# Nanobody substitutions against a LuxR-type helix-turn-helix domain

A lone histidine, flanked by two arginines, marks a largely helical and highly charged site on the target, an HTH luxR-type domain-containing protein from Bradyrhizobium. The binder is a nanobody (VHH) of 115 residues. All structures and binding outcomes described here are computer predictions, not measurements.

Target sequence, which may be one domain of the protein: MSPREKRLLRRLAQGKTDRKIAAEIGGRQDQIALQRHRLIERLQIRSQEQLEALAEEFAGWPERTGDGKPESGRRQP

Starting nanobody: QVQLQESGGGLVQAGGSLRLSCAVSGIIFSILDMYWYRQAPGKQRELVAIIYNDGDINYADSAKGRFTISRDNTKNTVYLQMDNLKPEDTAVYYCNASRRVGLYWGQGTQVTVSS

Computed backbone of the complex, before any changes:
Amino acid sequence: MSPREKRLLRRLAQGKTDRKIAAEIGGRQDQIALQRHRLIERLQIRSQEQLEALAEEFAGWPERTGDGKPESGRRQP
Amino acid sequence: QVQLQESGGGLVQAGGSLRLSCAVSGIIFSILDMYWYRQAPGKQRELVAIIYNDGDINYADSAKGRFTISRDNTKNTVYLQMDNLKPEDTAVYYCNASRRVGLYWGQGTQVTVSS
């Protein structure tokens, strides 16, 4: 998985919009949307739980927090 | 079952116009981000336009100024108005709906633009 794909996967797990992701990692919203669709299809992601598990395994999500509890492997929107 | 059904494709002469429709059922339409993609023979699928559930719109460079995406939440339908069509716009056009990780595809509608 490329560094850009890892950055994308992490932000998908965080629930960010294509607009926000484009602002954070660069690119246009349409490029982010296409890359997101391709990644979801390639990794066969069907649920938020699967997305979070993949982000934990491959993308360093959740991040270590300095003074809070570690993020769980699950997030609710 | 989530279903997306495209319509409005066909044969048109260069410079002409078509309006594609995609009717969505089996899911709450107002929360979906809606997309139009196209795939010409021998080419990879490419994005054409996006309309997000909050009404924000984005176009690929190939569509800017000629194509207009819109949605009608009361009819559970997204549209693609295509004006000033060129032979290079010939493709199967696919509707896609997205919510979080959910991706739903229609079966496509053929658009053929003759010179």

Residues are numbered sequentially along each chain, not by an antibody scheme. Substitutions are always in the binder, and each variant is built on and compared with the best design so far. At the outset that is the starting nanobody, which has no well-defined position on the target.

## Y35L

The first variant replaces a CDR1 tyrosine with leucine. Without a settled starting pose, Y35 has no contacts that can be assigned. The substitution is predicted to weaken binding and is dropped. The variant's placement is also uncertain, so contacts cannot explain the result, although the loss of the aromatic ring or its hydroxyl may matter.

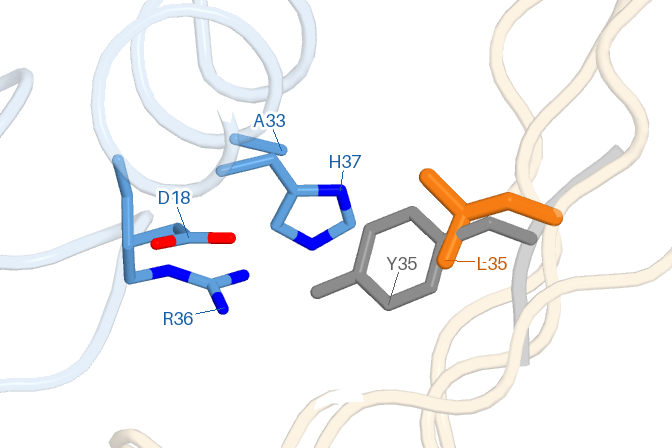
Y35L near target D18, A33, R36 and H37, with the old side chain in gray, the new one in orange and target residues in blue. Only one of the repeated predictions is pictured each time, with dashes for its possible hydrogen bonds; the discussion ignores those that don't recur across predictions.

## L103M

In CDR3, L103, which likewise has no assignable partner, becomes methionine. Predicted binding is essentially unchanged, and leucine stays. The complex remains poorly defined, so this exchange of similar-sized hydrophobic side chains says little about the site.

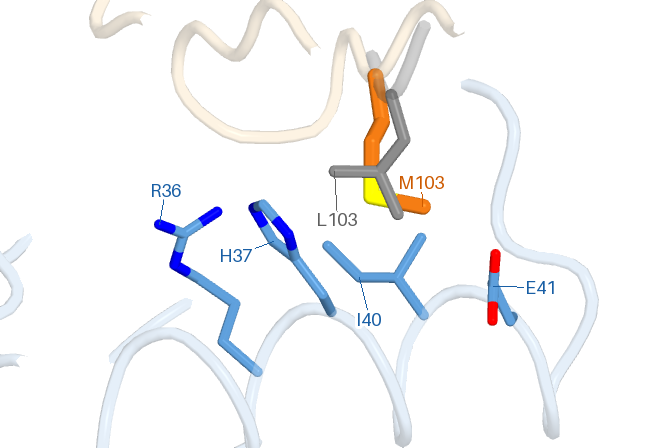
L103M with target R36, H37, I40 and E41.

## Y52T

This substitution puts a small, branched threonine in place of Y52 in CDR2, whose contacts are undetermined in the starting design. The variant is predicted to bind about as well as its parent and is not kept. T52 only grazes target Q29. With no established interface, the tyrosine may have had little to lose.

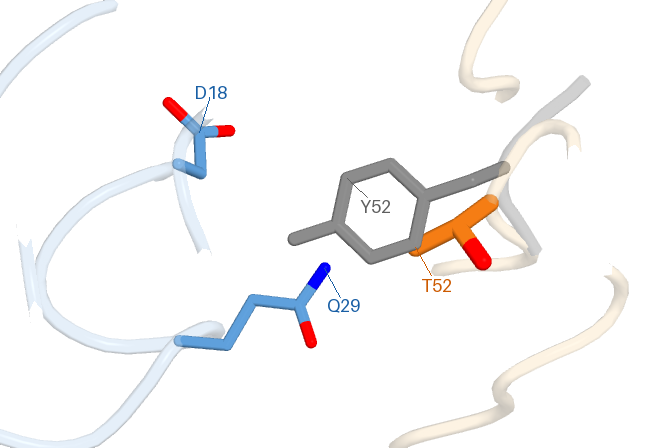
Y52T with target D18 and Q29.

## D56Y

D56, another CDR2 residue with no reliable contacts at this stage, becomes tyrosine. Predicted binding is reduced, and the aspartate is retained. Y56 cannot be placed reliably either. Giving up a negative charge could be unfavorable against an arginine-rich target, but no contact in this comparison confirms that.

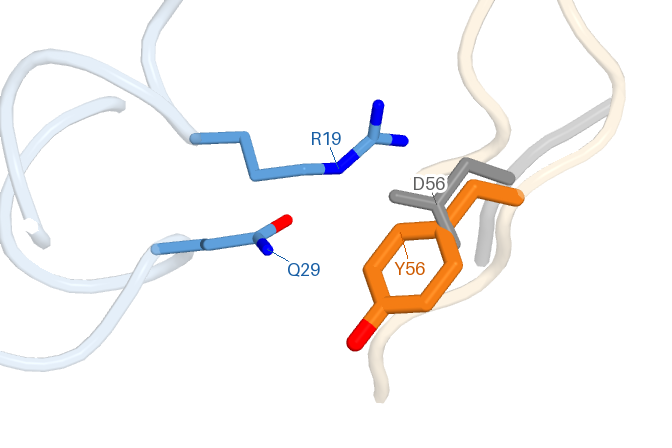
D56Y with target R19 and Q29.

## Y35P

Proline replaces Y35 of the starting design, where the tyrosine has no defined partner. This variant is predicted to bind worse and is set aside. Again no dependable pose emerges. Proline restricts the backbone and lacks an amide hydrogen, but the similar result with leucine suggests that losing the tyrosine is itself a cost.

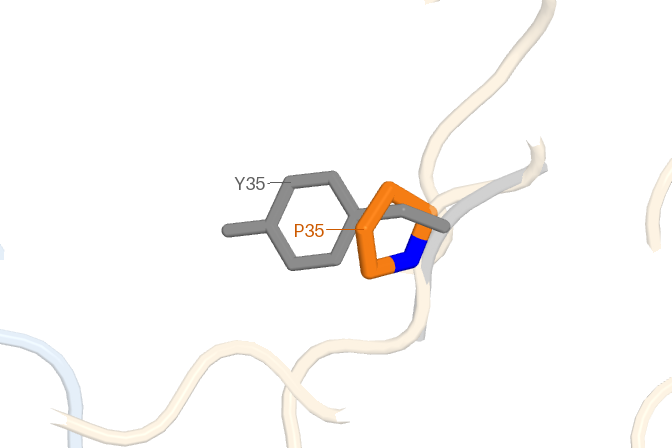
Y35P, with the old binder laid onto the new pose and no target residue close enough to be drawn.

## I50S

In CDR2, the hydrophobic I50, also without assignable contacts, becomes a small polar serine. The substitution is predicted to strengthen binding, and this variant becomes the best design so far.

The nanobody now adopts a defined pose, although S50 itself makes no consistent contact with the target. Binder S98 hydrogen-bonds to target R36, and binder D56 forms a salt bridge with target R19. Binder Y35, Y52 and N58 rest against target A33, Q29 and D30, respectively. The benefit is probably indirect: a smaller side chain may leave room for its neighbors to settle onto the target.

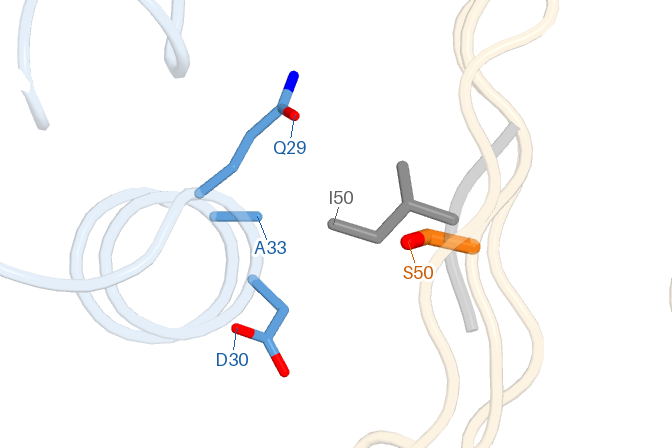
I50S with target Q29, D30 and A33.

## L32A/S50I/S98T

This variant shortens L32 in CDR1, returns position 50 to isoleucine and adds a methyl group to S98 in CDR3. Of the three old residues, only S98 has a steady contact, its hydrogen bond to target R36. Predicted binding is greatly reduced, and none of the substitutions is kept.

The defined pose disappears. Reversing I50S is a plausible contributor, given the previous result, but the effects of the three substitutions cannot be separated.

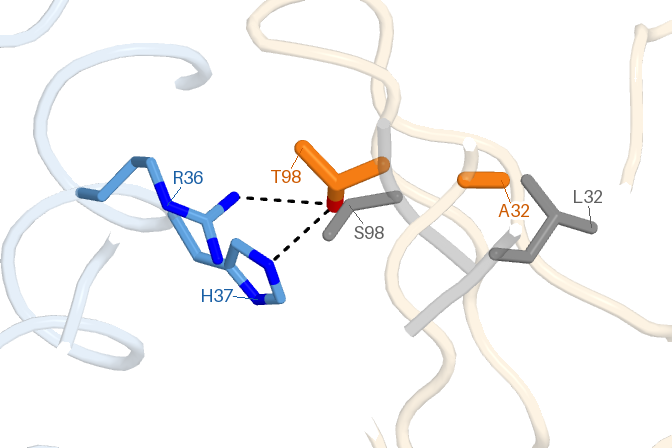
S98T and L32A with target R36 and H37.

## D56G/S98E/G102K

Here D56 in CDR2 becomes glycine, while S98 and G102 in CDR3 become glutamate and lysine. Beforehand, D56 pairs with target R19, S98 hydrogen-bonds to target R36, and G102 has no regular partner. The variant is predicted to bind far better, and all three substitutions join I50S in the best design so far.

E98 forms a salt bridge with target R36 and a hydrogen bond to target H37. G56 loses the link to R19, and K102 only brushes target R46. Elsewhere, binder Y52 and N58 trade packing for hydrogen bonds, to target Q29 and the backbone of target D30, respectively. Binder V101 comes to lie against target R46, while binder Y35 no longer packs against target A33.

The glutamate offers the most direct explanation, since it is longer than serine and complements the arginine's charge. This variant alone cannot assign the gain to any one substitution, however.

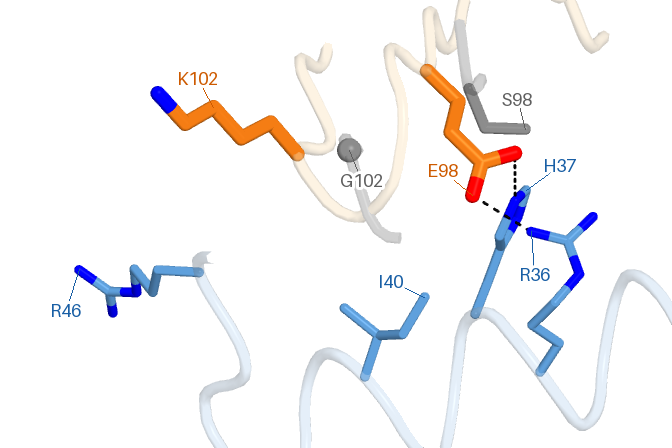
S98E and G102K with target R36, H37, I40 and R46.

## L103S

In the current pose, binder L103 lies against target H37, I40 and E41. Replacing it with serine is predicted to weaken binding sharply, so leucine is retained.

The variant no longer has a reliable placement. Serine is probably too short and polar to cover I40 and the nonpolar parts of the neighboring side chains. A need for hydrophobic bulk also fits the neutral result with methionine, though that comes from a design without a settled pose.

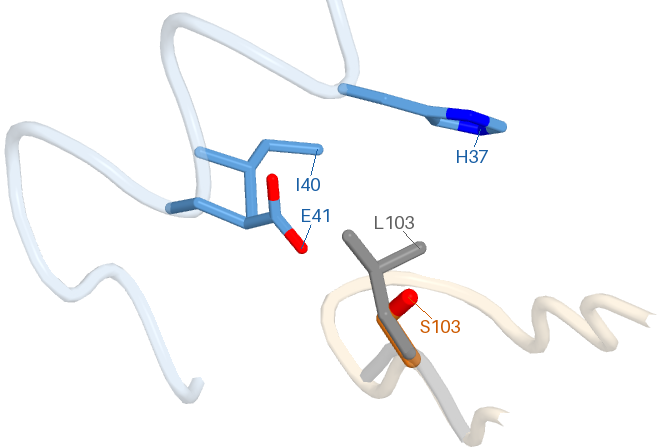
L103S with target H37, I40 and E41, the variant laid onto the earlier design's pose.

## I31M

I31 in CDR1, which has no persistent target contact, becomes methionine. Predicted binding is about the same, and the substitution is not carried forward. M31 does not engage the target either, which probably explains why the exchange matters so little.

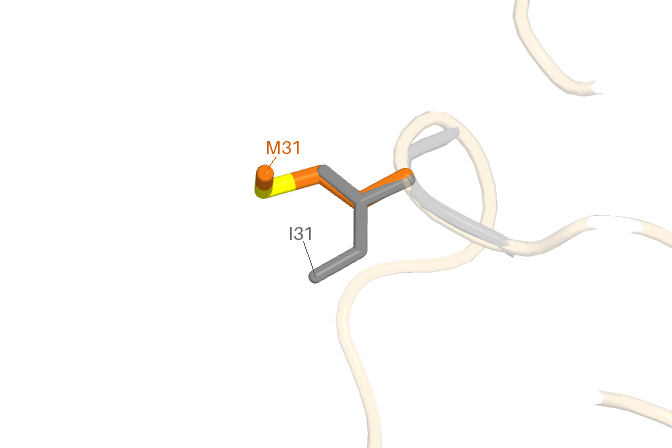
I31M, with no target residue close enough to be drawn.

## G56D

This variant restores the original aspartate at position 56, where glycine makes no steady contact. Predicted binding is improved, and the best design so far now carries I50S/S98E/G102K.

D56 regains its salt bridge with target R19 and hydrogen-bonds to target Q29, while binder Y52 gains packing against target D18. A short acidic side chain appears well suited to this arginine and glutamine pair, in agreement with the D56Y result. The reversal also implies that the earlier triple variant improved through S98E, G102K or both, and in spite of D56G.

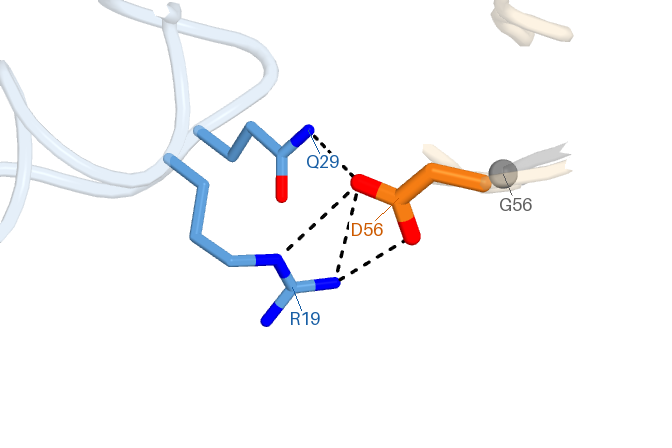
G56D with target R19 and Q29.

## Y35G

Binder Y35 now hydrogen-bonds to target R36 and packs against target H37, and glycine removes its side chain entirely. The variant is predicted to bind much worse and is discarded.

G35 has no lasting target contact, and CDR2 is affected too. Binder Y52 and N58 lose their hydrogen bonds to the Q29 side chain of the target, with N58 instead bonding to that residue's backbone and packing against target D30. Leucine, proline and glycine all fall short at position 35, which suggests that it needs tyrosine's combination of a ring for packing and a hydroxyl for hydrogen bonding.

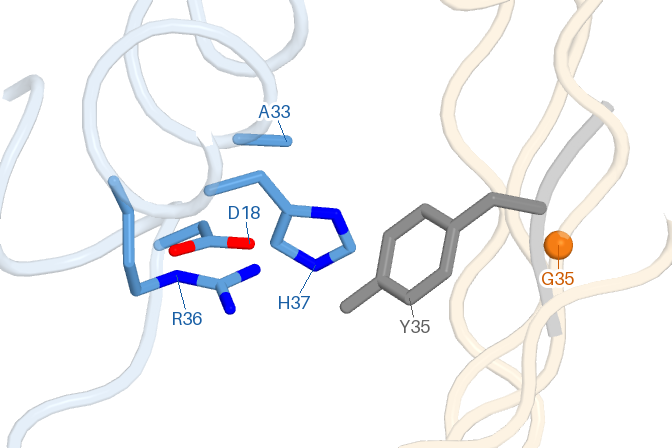
Y35G with target D18, A33, R36 and H37.

## K102L

K102 in CDR3, in only marginal contact with target R46, becomes leucine. The substitution leaves predicted binding essentially unchanged, so lysine stays.

L102 packs against R46, but binder V101 loses its packing with target I40, and the two effects may cancel. The lysine's charge thus seems dispensable. This points toward E98 as the source of the earlier gain, although a benefit from simply replacing G102 with a larger residue is not excluded.

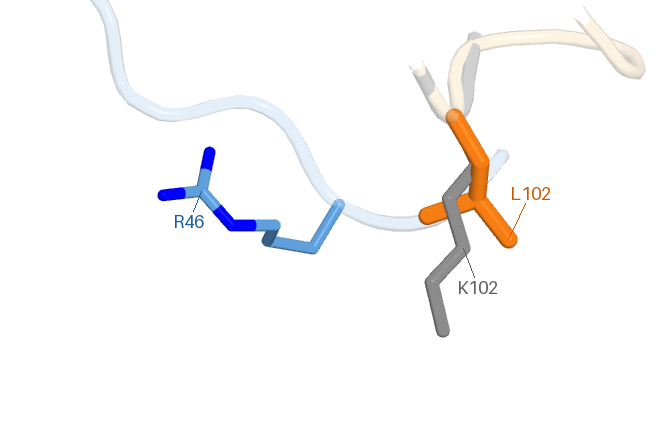
K102L with target R46.

## Y52M

In the best design so far, binder Y52 hydrogen-bonds to target D18 and Q29 and also packs against D18. With methionine in its place, predicted binding is greatly reduced, and the variant is not kept.

M52 makes no stable contact, and binder N58 loses its hydrogen bonds to target Q29 and the backbone of target D30. New packing between binder R100 and the target's terminal P77 does not compensate. Methionine keeps some bulk but has no hydroxyl, so the polar network around Q29 probably loses an anchor. The earlier tolerance of threonine may reflect a starting design in which that network had not formed.

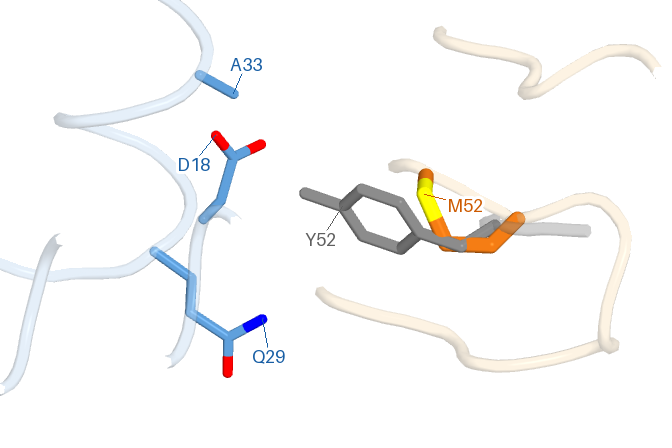
Y52M with target D18, Q29 and A33.

## Y52H

Histidine, which is both aromatic and polar, replaces the same tyrosine that links target D18 and Q29. This substitution is also predicted to weaken binding greatly, and tyrosine remains.

H52 holds no steady contact with the target. Binder D56 loses its hydrogen bond to target Q29 and binder V101 its packing with target I40, although binder E98 gains packing against target H37. A polar ring is apparently not enough, perhaps because histidine cannot reach as far as the tyrosine hydroxyl.

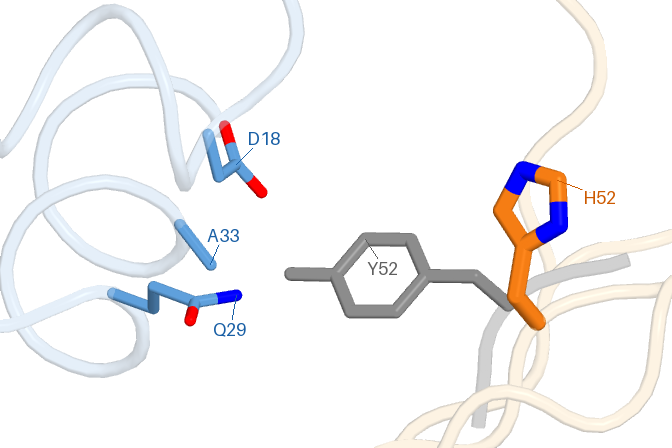
Y52H with target D18, Q29 and A33.

## Y52N

Asparagine offers a short amide in place of Y52 and its contacts with target D18 and Q29. The variant is predicted to bind far worse and is dropped.

No well-defined pose remains, so the individual losses cannot be traced. Together with methionine and histidine, the result suggests that the established interface depends on tyrosine's length, ring and hydroxyl in combination.

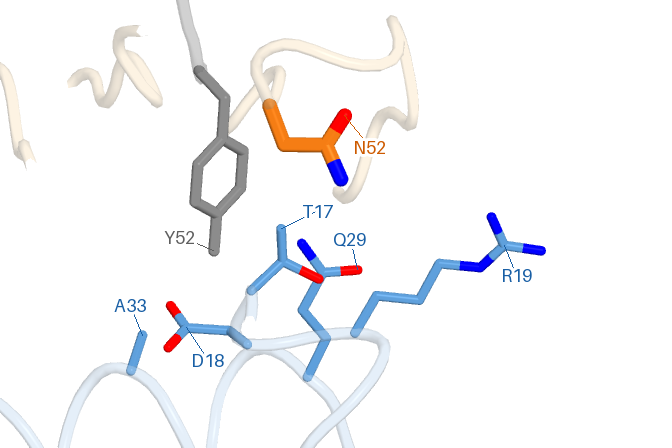
Y52N with target T17, D18, R19, Q29 and A33.

## The best design overall

The best design is I50S/S98E/G102K. It is predicted to bind far better than the starting nanobody, and its modelled interface is well defined.

Final sequence: QVQLQESGGGLVQAGGSLRLSCAVSGIIFSILDMYWYRQAPGKQRELVASIYNDGDINYADSAKGRFTISRDNTKNTVYLQMDNLKPEDTAVYYCNAERRVKLYWGQGTQVTVSS

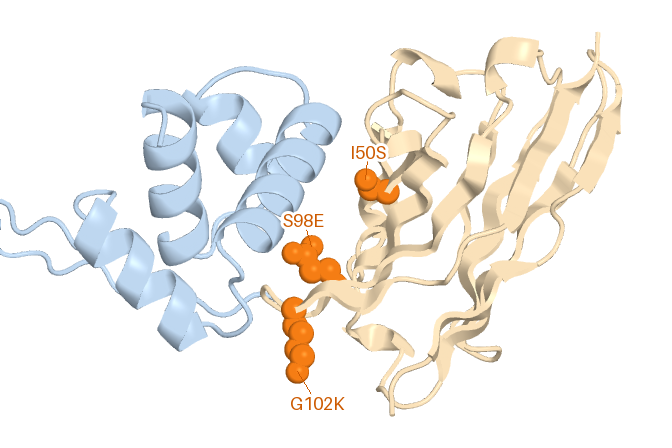
The whole final complex, with the target in pale blue, the binder in pale orange and the side chains that differ from the start as orange spheres.

## What this target wants from a binder

At the center of the site, the predictions favor a tyrosine at binder position 35 and a glutamate at 98, both engaging target R36 and H37. The support for E98 comes from its contacts and from combined substitutions, not from an isolated test. Beside them, binder V101 packs against target L12, I40, I45 and S47, and L103 covers target H37, I40 and E41. Position 103 appears to need a sizeable hydrophobic side chain.

In CDR2, the predictions favor tyrosine at 52 to bridge target D18 and Q29, and aspartate at 56 to pair with target R19 and Q29. Binder N58 completes this network at Q29 and the backbone of D30. Serine is preferred to isoleucine at 50, despite making no steady contact.

The framework also contributes modelled contacts, none tested by substitution. Binder Y37 meets target L34 and H37, and binder L47 rests on target D30. Binder Q44 hydrogen-bonds to target R38, binder D61 pairs with target R28, and binder R45 and W105 both engage target E41.

The predictions argue against replacing Y35 or Y52, removing the acid at 56, or putting a small polar residue at 103. Positions 31 and 102 look more permissive, as each accepts the hydrophobic alternative tried with little change in predicted binding.